Fitting an antibody Fv to a bacterial helix-turn-helix transcriptional regulator

The starting design is an antibody Fv set against a bacterial helix-turn-helix transcriptional regulator.

Target: MQQGHAELQARVVLAQNMRLLRAERSLSQEALADLAGLHRTYIGAIERGERNLSIDNVERIAIALGVHITRLFQETQTPEQKP

Starting design: VH: QVQLVQSGAEVKKPGASVKVSCKVSGYTISSLYMHWVRQAPGKGLEWMGGFIDSNRKPIYAQKFQGRVTMTEDTSTDTAYMELSSLRSEDTAVYYCATIKILGEKTNYLDPWGQGTLVTVSS VL: QSVVTQPPSVSAAPGQKVTISCSGSSSNIKYTRVSWYQQLPGTAPKLLIYDDKKRPSGIPDRFSGSKSGTSATLGITGLQTGDEADYYCGTVDFKKLVRVFGGGTKLTVL

This is the structural model for those sequences.
Amino acid sequence: MQQGHAELQARVVLAQNMRLLRAERSLSQEALADLAGLHRTYIGAIERGERNLSIDNVERIAIALGVHITRLFQETQTPEQKP
Amino acid sequence: QVQLVQSGAEVKKPGASVKVSCKVSGYTISSLYMHWVRQAPGKGLEWMGGFIDSNRKPIYAQKFQGRVTMTEDTSTDTAYMELSSLRSEDTAVYYCATIKILGEKTNYLDPWGQGTLVTVSS
Amino acid sequence: QSVVTQPPSVSAAPGQKVTISCSGSSSNIKYTRVSWYQQLPGTAPKLLIYDDKKRPSGIPDRFSGSKSGTSATLGITGLQTGDEADYYCGTVDFKKLVRVFGGGTKLTVL
């Protein structure tokens, strides 16, 4: 059974929230990386759901965005456009 | 493609309130972040407030906090800006302008409404 | 006075180049995306440049944007009398979540 297990969703939720919070603040991935003390490609990989990251780096990202760490894992609705 | 059409010019006395509407066509208003910007005669652009995230709770510029209310009616795709306790200094053209919520968002205002002149005089 | 500053006016002859600066800080221009708006007399502002240097469809390539540190620059080459307008830079203060406009620059084509 190739994908019979529940898929871990934390990376997806984190990626979505980082994109939204970064967009609200008009920050590029490079800008967020600089503020968090991380490399741009690391931020890019997180936002594509491609990286397992330490809790310390999650906290660095939260601090750089100026949010409590729990905000990074809150579920958000994807906006939709009028057909 | 998105079009913003604002309500017509208004003349108000000091102490009154004004409510400017901004009708959205081409998109549902919930797919946009509406902002309001005003411009006094001969002056620059002044951001008043707007919607910044999916919580749909507006943030107001501190200068207008307590006097401005920004709302939206999703059934009519219309945004509203209400400014109370008007003074002569509030004479300005009031613009609605929007940020689309698609993919990776960019944080720029496009399109803009045509503007609504509000004149406050005694 | 504006947190983000622009020169109040610039001028140049038709066919020449002009630049308009937009100076801010590490809480805005350094880390946030910059946009530029053109306001022709009697009209609403129109988006000219977004994401520091990108042009929306319909904006000719003689309009360009750049950013270095806490400063952004709008460049206009091949000036035309129709370019006579007010120009505003816009950005976000990412700590306060507020939108900030520069004070505006009046371009005169002489």

Every structure and binding effect here comes from computer prediction rather than measurement. Numbering is sequential along each chain. Binder residues are marked VH or VL, and unmarked residues are the target's.

The Fv sits over a loop, Ser26 to Ser28, and its flanking helices. VL Tyr31 packs against Ala31, Asp34 and Leu35, while VL Val92, VL Phe94 and VL Leu97 gather around Arg25. VL Arg33 hydrogen-bonds to Ser26, VH Glu104 forms a salt bridge with Arg22, and VH Asp53 lies near Glu24. Each mutant is built on and compared with the incumbent, the best design so far.

Problem: By your best estimate, does VH Lys105Trp + VL Leu97Gly strengthen, weaken or preserve binding?

Solution: It greatly weakens predicted binding. VH Lys105 only grazes Ala23, and VL Leu97 rests against Arg25. With one side chain enlarged and the other removed, no reliable placement emerges, and either swap could be responsible.

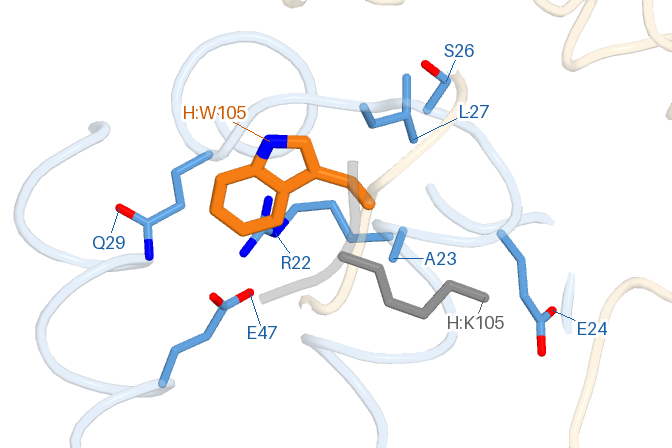
VH Lys105Trp overlaid on the incumbent's pose near Arg22, Ala23 and Glu24, with the old side chain gray, the new one orange and target residues blue. In every panel, a dashed line is a polar contact in that particular model; the text goes by what most predictions agree on, which may be fewer bonds.

Problem: Is VH Asn107Ser + VL Thr32Ala a predicted upgrade over the incumbent?

Solution: Yes, and it becomes the incumbent. VH Asn107 hydrogen-bonds to the backbone of Ala23 and Glu24, whereas the shorter serine bonds to Ser26. VL Ala32 merely brushes the loop where threonine packs on Ser26. Hydrogen bonds from VL Tyr31 to Asp34 and from the VL Arg33 backbone to Ser26 disappear. Smaller side chains may seat the loop better, though the contacts hardly explain the gain.

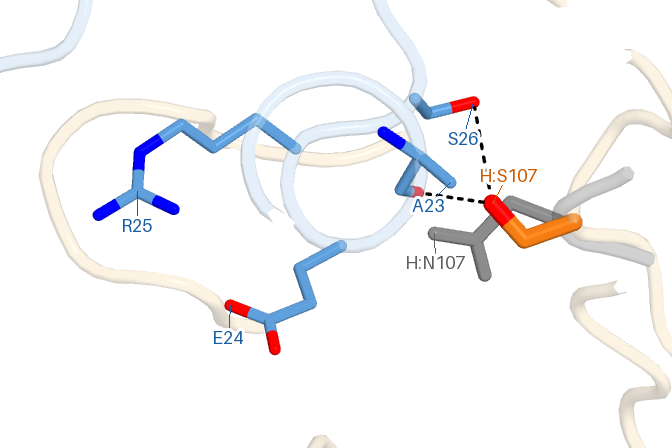
VH Asn107Ser beside Ala23, Glu24 and Ser26.

Problem: Is the VH Glu104Ser + VL Phe94Lys mutant a stronger or weaker predicted binder?

Solution: Much weaker, with no dependable pose. VH Glu104 has no stable contact in this incumbent, but VL Phe94 packs against Arg25, Leu27 and Leu35. Putting a positive charge among leucines and beside an arginine is the likelier culprit.

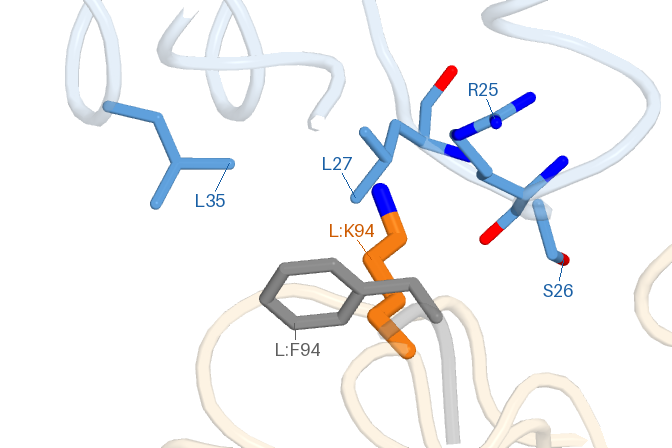
VL Phe94Lys overlaid on the incumbent's pose near Arg25, Leu27 and Leu35.

Problem: Does the VH Glu104Asp mutant lose predicted affinity?

Solution: No, it is roughly preserved, and the incumbent stays. Aspartate forms a salt bridge with Arg22 where glutamate holds no lasting contact. An exposed ion pair may add little because it competes with water.

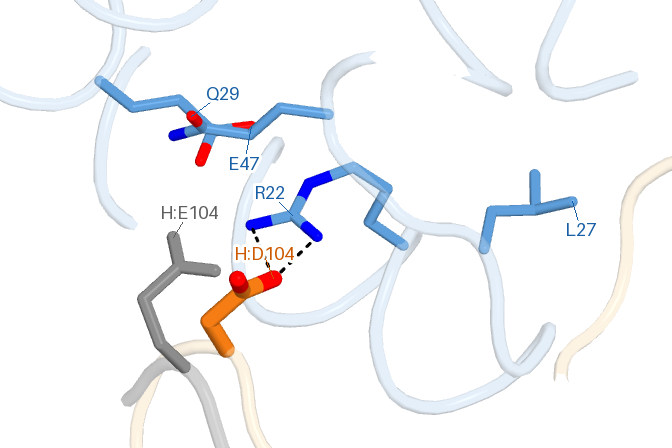
VH Glu104Asp with Arg22 and Glu47.

Problem: Does VH Gly26Tyr + VL Leu97Met enhance modelled binding?

Solution: No, it is essentially unaltered, and neither swap is kept. VH Gly26 skims Lys82, and tyrosine finds no regular partner. VL Met97 keeps leucine's packing on Arg25 and also reaches Glu24, so a flexible hydrophobic chain appears acceptable here.

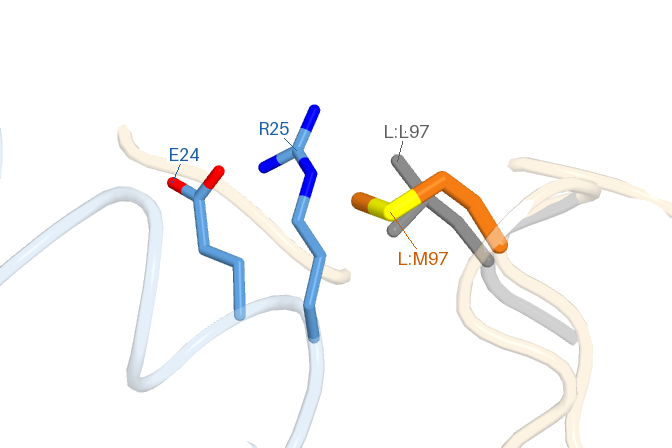
VL Leu97Met beside Glu24 and Arg25.

Problem: Would you estimate that VH Asp53Thr + VH Ile99Val strengthens, weakens or preserves binding?

Solution: It strengthens it, by this estimate, and both swaps carry forward. VH Thr53 packs on Glu24 as aspartate does, but without the like charge. VH Ser54 gains packing on Leu20 and a backbone hydrogen bond to Glu24. Neither residue at VH 99 holds a target contact, so relieved repulsion is a plausible cause, though the swaps are not separated.

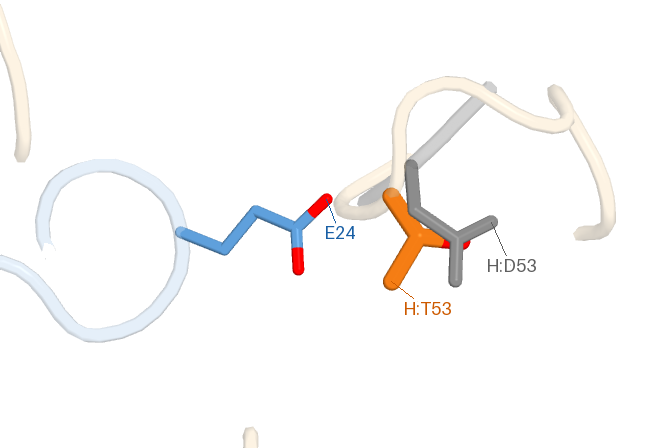
VH Asp53Thr next to Glu24.

Problem: Is VL Tyr31Leu + VL Leu97Val an upgrade for predicted binding?

Solution: No, it is a steep downgrade, and the mutant cannot be placed with confidence. VL Tyr31 covers Ala31, Asp34 and Leu35, and VL Leu97 meets Arg25. Both replacements are hydrophobic but smaller, so reach or shape may matter.

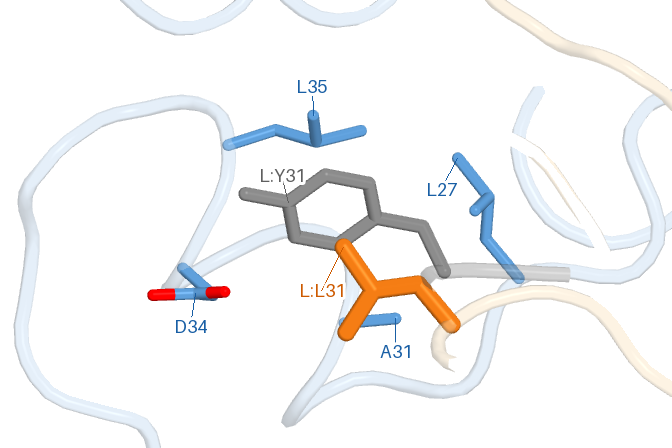
VL Tyr31Leu near Ala31, Asp34 and Leu35.

Problem: Is VL Ala32Tyr + VL Leu97Tyr expected to bind more strongly or more weakly?

Solution: Far more weakly, with no trustworthy pose. In this incumbent VL Ala32 sits against Ser26 and VL Leu97 against Arg25. One or both rings may be too bulky for these close quarters.

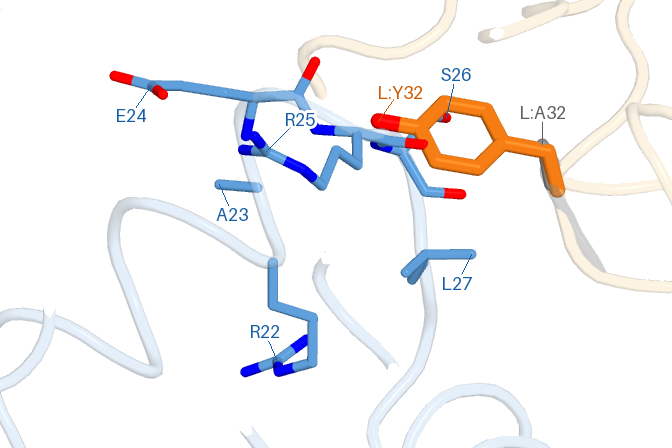
VL Ala32Tyr overlaid on the incumbent's pose near Arg25, Ser26 and Leu27.

Problem: Does VH Thr28Leu cost any predicted affinity?

Solution: No, it stays about level, and the incumbent stands. Threonine just reaches Gln81, and leucine makes no consistent contact. This position seems too peripheral for added hydrophobic surface to count.

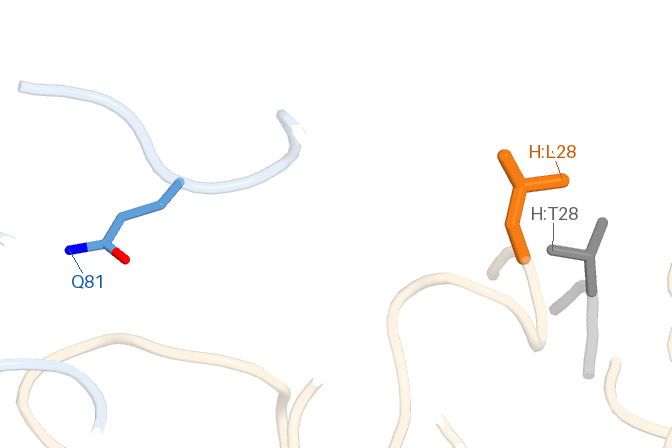
VH Thr28Leu near Gln81.

Problem: Does VL Val92Tyr enhance computed binding?

Solution: No, it sharply reduces it. Valine fits against Arg25 and Ser26, while tyrosine leaves no convincing pose. This swap acts alone, and the likely reason is too little room for a ring.

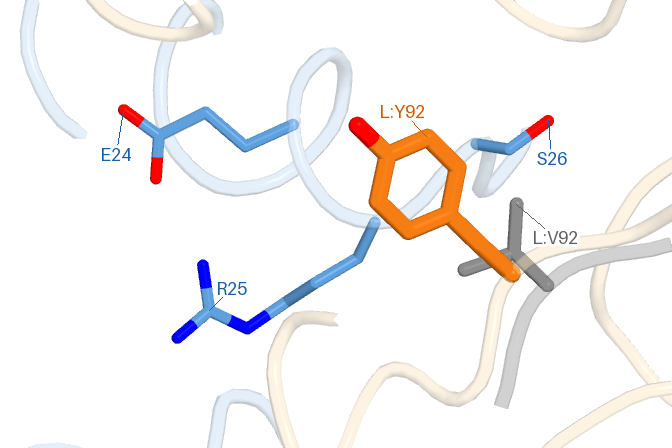
VL Val92Tyr beside Glu24, Arg25 and Ser26.

Problem: What is your best estimate for VH Thr106Gly: stronger, weaker or preserved binding?

Solution: Stronger, by this estimate, making it the new incumbent. Threonine packs on Ala23, whereas glycine only grazes Ser26. In exchange, the VH Ser107 backbone hydrogen-bonds to Ser26, and VL Arg33 bonds to the backbone of Leu27. Glycine's flexibility probably helps its neighbours settle against the target loop.

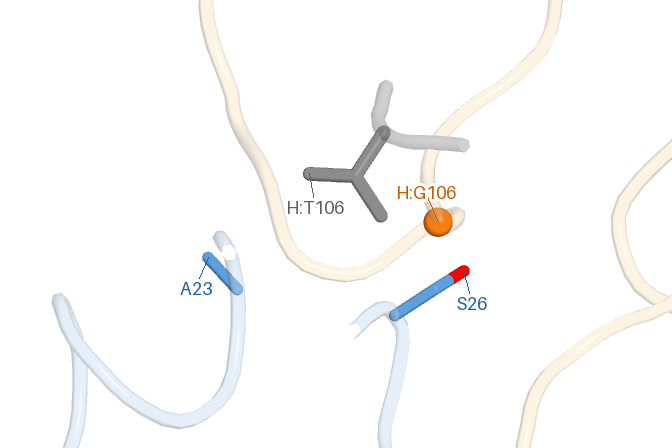
VH Thr106Gly with Ala23 and Ser26.

Problem: Is VH Thr53Ile + VL Arg33Ile a predicted upgrade?

Solution: No, it is a downgrade. VL Ile33 keeps the backbone pairing with Ser26 and removes a like charge near Arg22, but loses arginine's bond to Leu27 and packing on Ser28. The pose shifts, and VH Ile53 extends threonine's Glu24 contact to Leu20 and Ala23, while VH Ser54 leaves Leu20. New contacts here and elsewhere apparently fail to repay the losses.

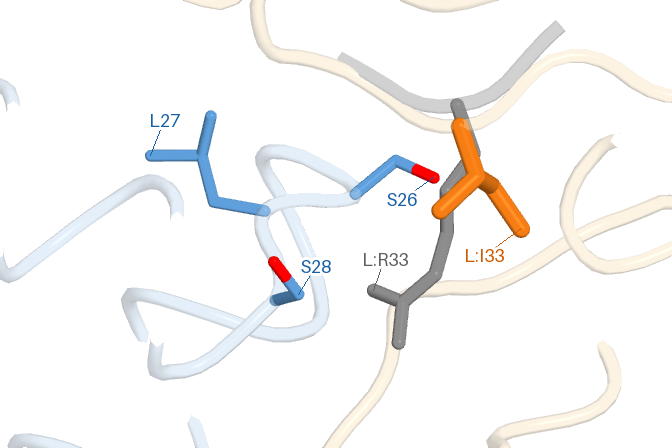
VL Arg33Ile beside Ser26, Leu27 and Ser28.

Problem: Is VL Tyr31Ser + VL Phe94Asp a stronger or weaker binder in the prediction?

Solution: Much weaker, and no credible pose remains. The two original rings share Leu35, with VL Phe94 also covering Arg25 and Leu27. Small polar replacements presumably leave that hydrophobic patch bare, and aspartate's possible attraction to Arg25 does not rescue the pair.

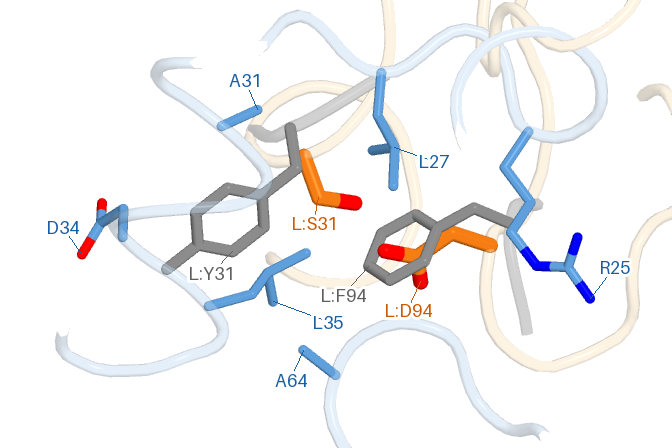
VL Tyr31Ser + VL Phe94Asp overlaid on the incumbent's pose near Arg25, Leu27, Asp34 and Leu35.

Problem: Does the VH Ser107Thr + VL Arg33Asn mutant lose predicted affinity?

Solution: Yes, affinity is lost. VH Thr107 packs on Ser26 but lacks serine's backbone hydrogen bond to it. VL Asn33 bonds to Ser26 yet gives up Leu27 and Ser28, as isoleucine does. Arginine's reach may be worth its proximity to Arg22, although neither replacement is tested alone.

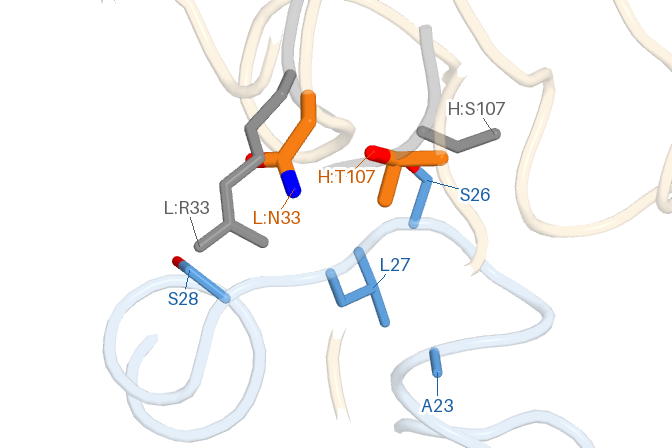
VH Ser107Thr + VL Arg33Asn around Ser26, Leu27 and Ser28.

Problem: Does VH Gly103Asn + VL Arg99Trp enhance modelled binding?

Solution: Yes, and this mutant takes over as the incumbent. VH 103 only skims Ala23 before and after, and VL 99 holds no steady target contact with either side chain. The contacts leave this gain unexplained.

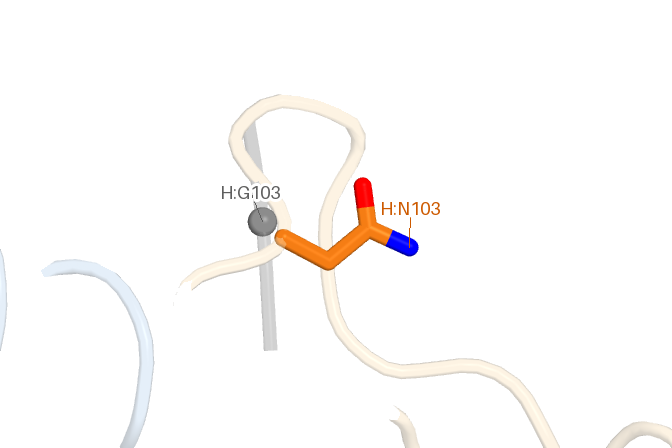
VH Gly103Asn, with no target residue close enough to be drawn.

Problem: By your estimate, does VH Thr53Ile + VL Phe94Tyr strengthen, weaken or preserve binding?

Solution: It weakens predicted binding. VL Tyr94 retains phenylalanine's contacts with Arg25, Leu27 and Leu35, and VH Ile53 retains Glu24. Despite some new packing elsewhere, VH Ser54 loses Leu20, as in the other VH Ile53 mutant. That recurrence casts suspicion on isoleucine, but tyrosine's hydroxyl could also be costly beside the leucines.

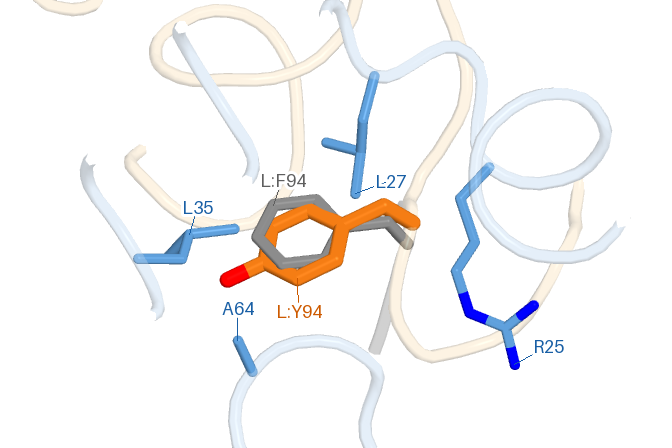
VL Phe94Tyr near Arg25, Leu27 and Leu35.

The best design overall is the last incumbent, which carries VH Asp53Thr + Ile99Val + Gly103Asn + Thr106Gly + Asn107Ser and VL Thr32Ala + Arg99Trp. Its predicted binding is far better than the start's, and its interface is confidently modelled.

Final design: VH: QVQLVQSGAEVKKPGASVKVSCKVSGYTISSLYMHWVRQAPGKGLEWMGGFITSNRKPIYAQKFQGRVTMTEDTSTDTAYMELSSLRSEDTAVYYCATVKILNEKGSYLDPWGQGTLVTVSS VL: QSVVTQPPSVSAAPGQKVTISCSGSSSNIKYARVSWYQQLPGTAPKLLIYDDKKRPSGIPDRFSGSKSGTSATLGITGLQTGDEADYYCGTVDFKKLVWVFGGGTKLTVL

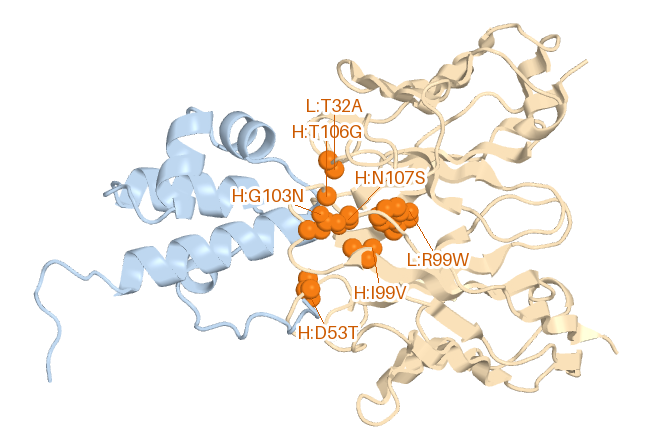
The whole final complex, with the target pale blue, the binder pale orange and side chains that differ from the start as orange spheres.

The predictions favor a binder that keeps its VL packing core: aromatic VL Tyr31 and VL Phe94 around Leu35, compact VL Val92 against Arg25 and Ser26, and leucine or methionine at VL 97 on Arg25. At the target loop, they favor long, hydrogen-bonding VL Arg33 together with small VL Ala32, VH Gly106 and VH Ser107. Near Glu24 they favor small, neutral VH Thr53, with VH Ser54 reaching Leu20. Either acid suits VH 104, facing Arg22. The final pose also has VH Leu102 on Leu20, and VH Tyr27, VH Ser31 and VH Ile101 on the target's tail.

The clearest thing to avoid is a bulky ring at VL 92. Paired swaps also argue, less directly, against rings at VL 32 and VL 97, shrinking VL 31, VL 33 or VL 97, charge at VL 94, and aspartate or isoleucine at VH 53.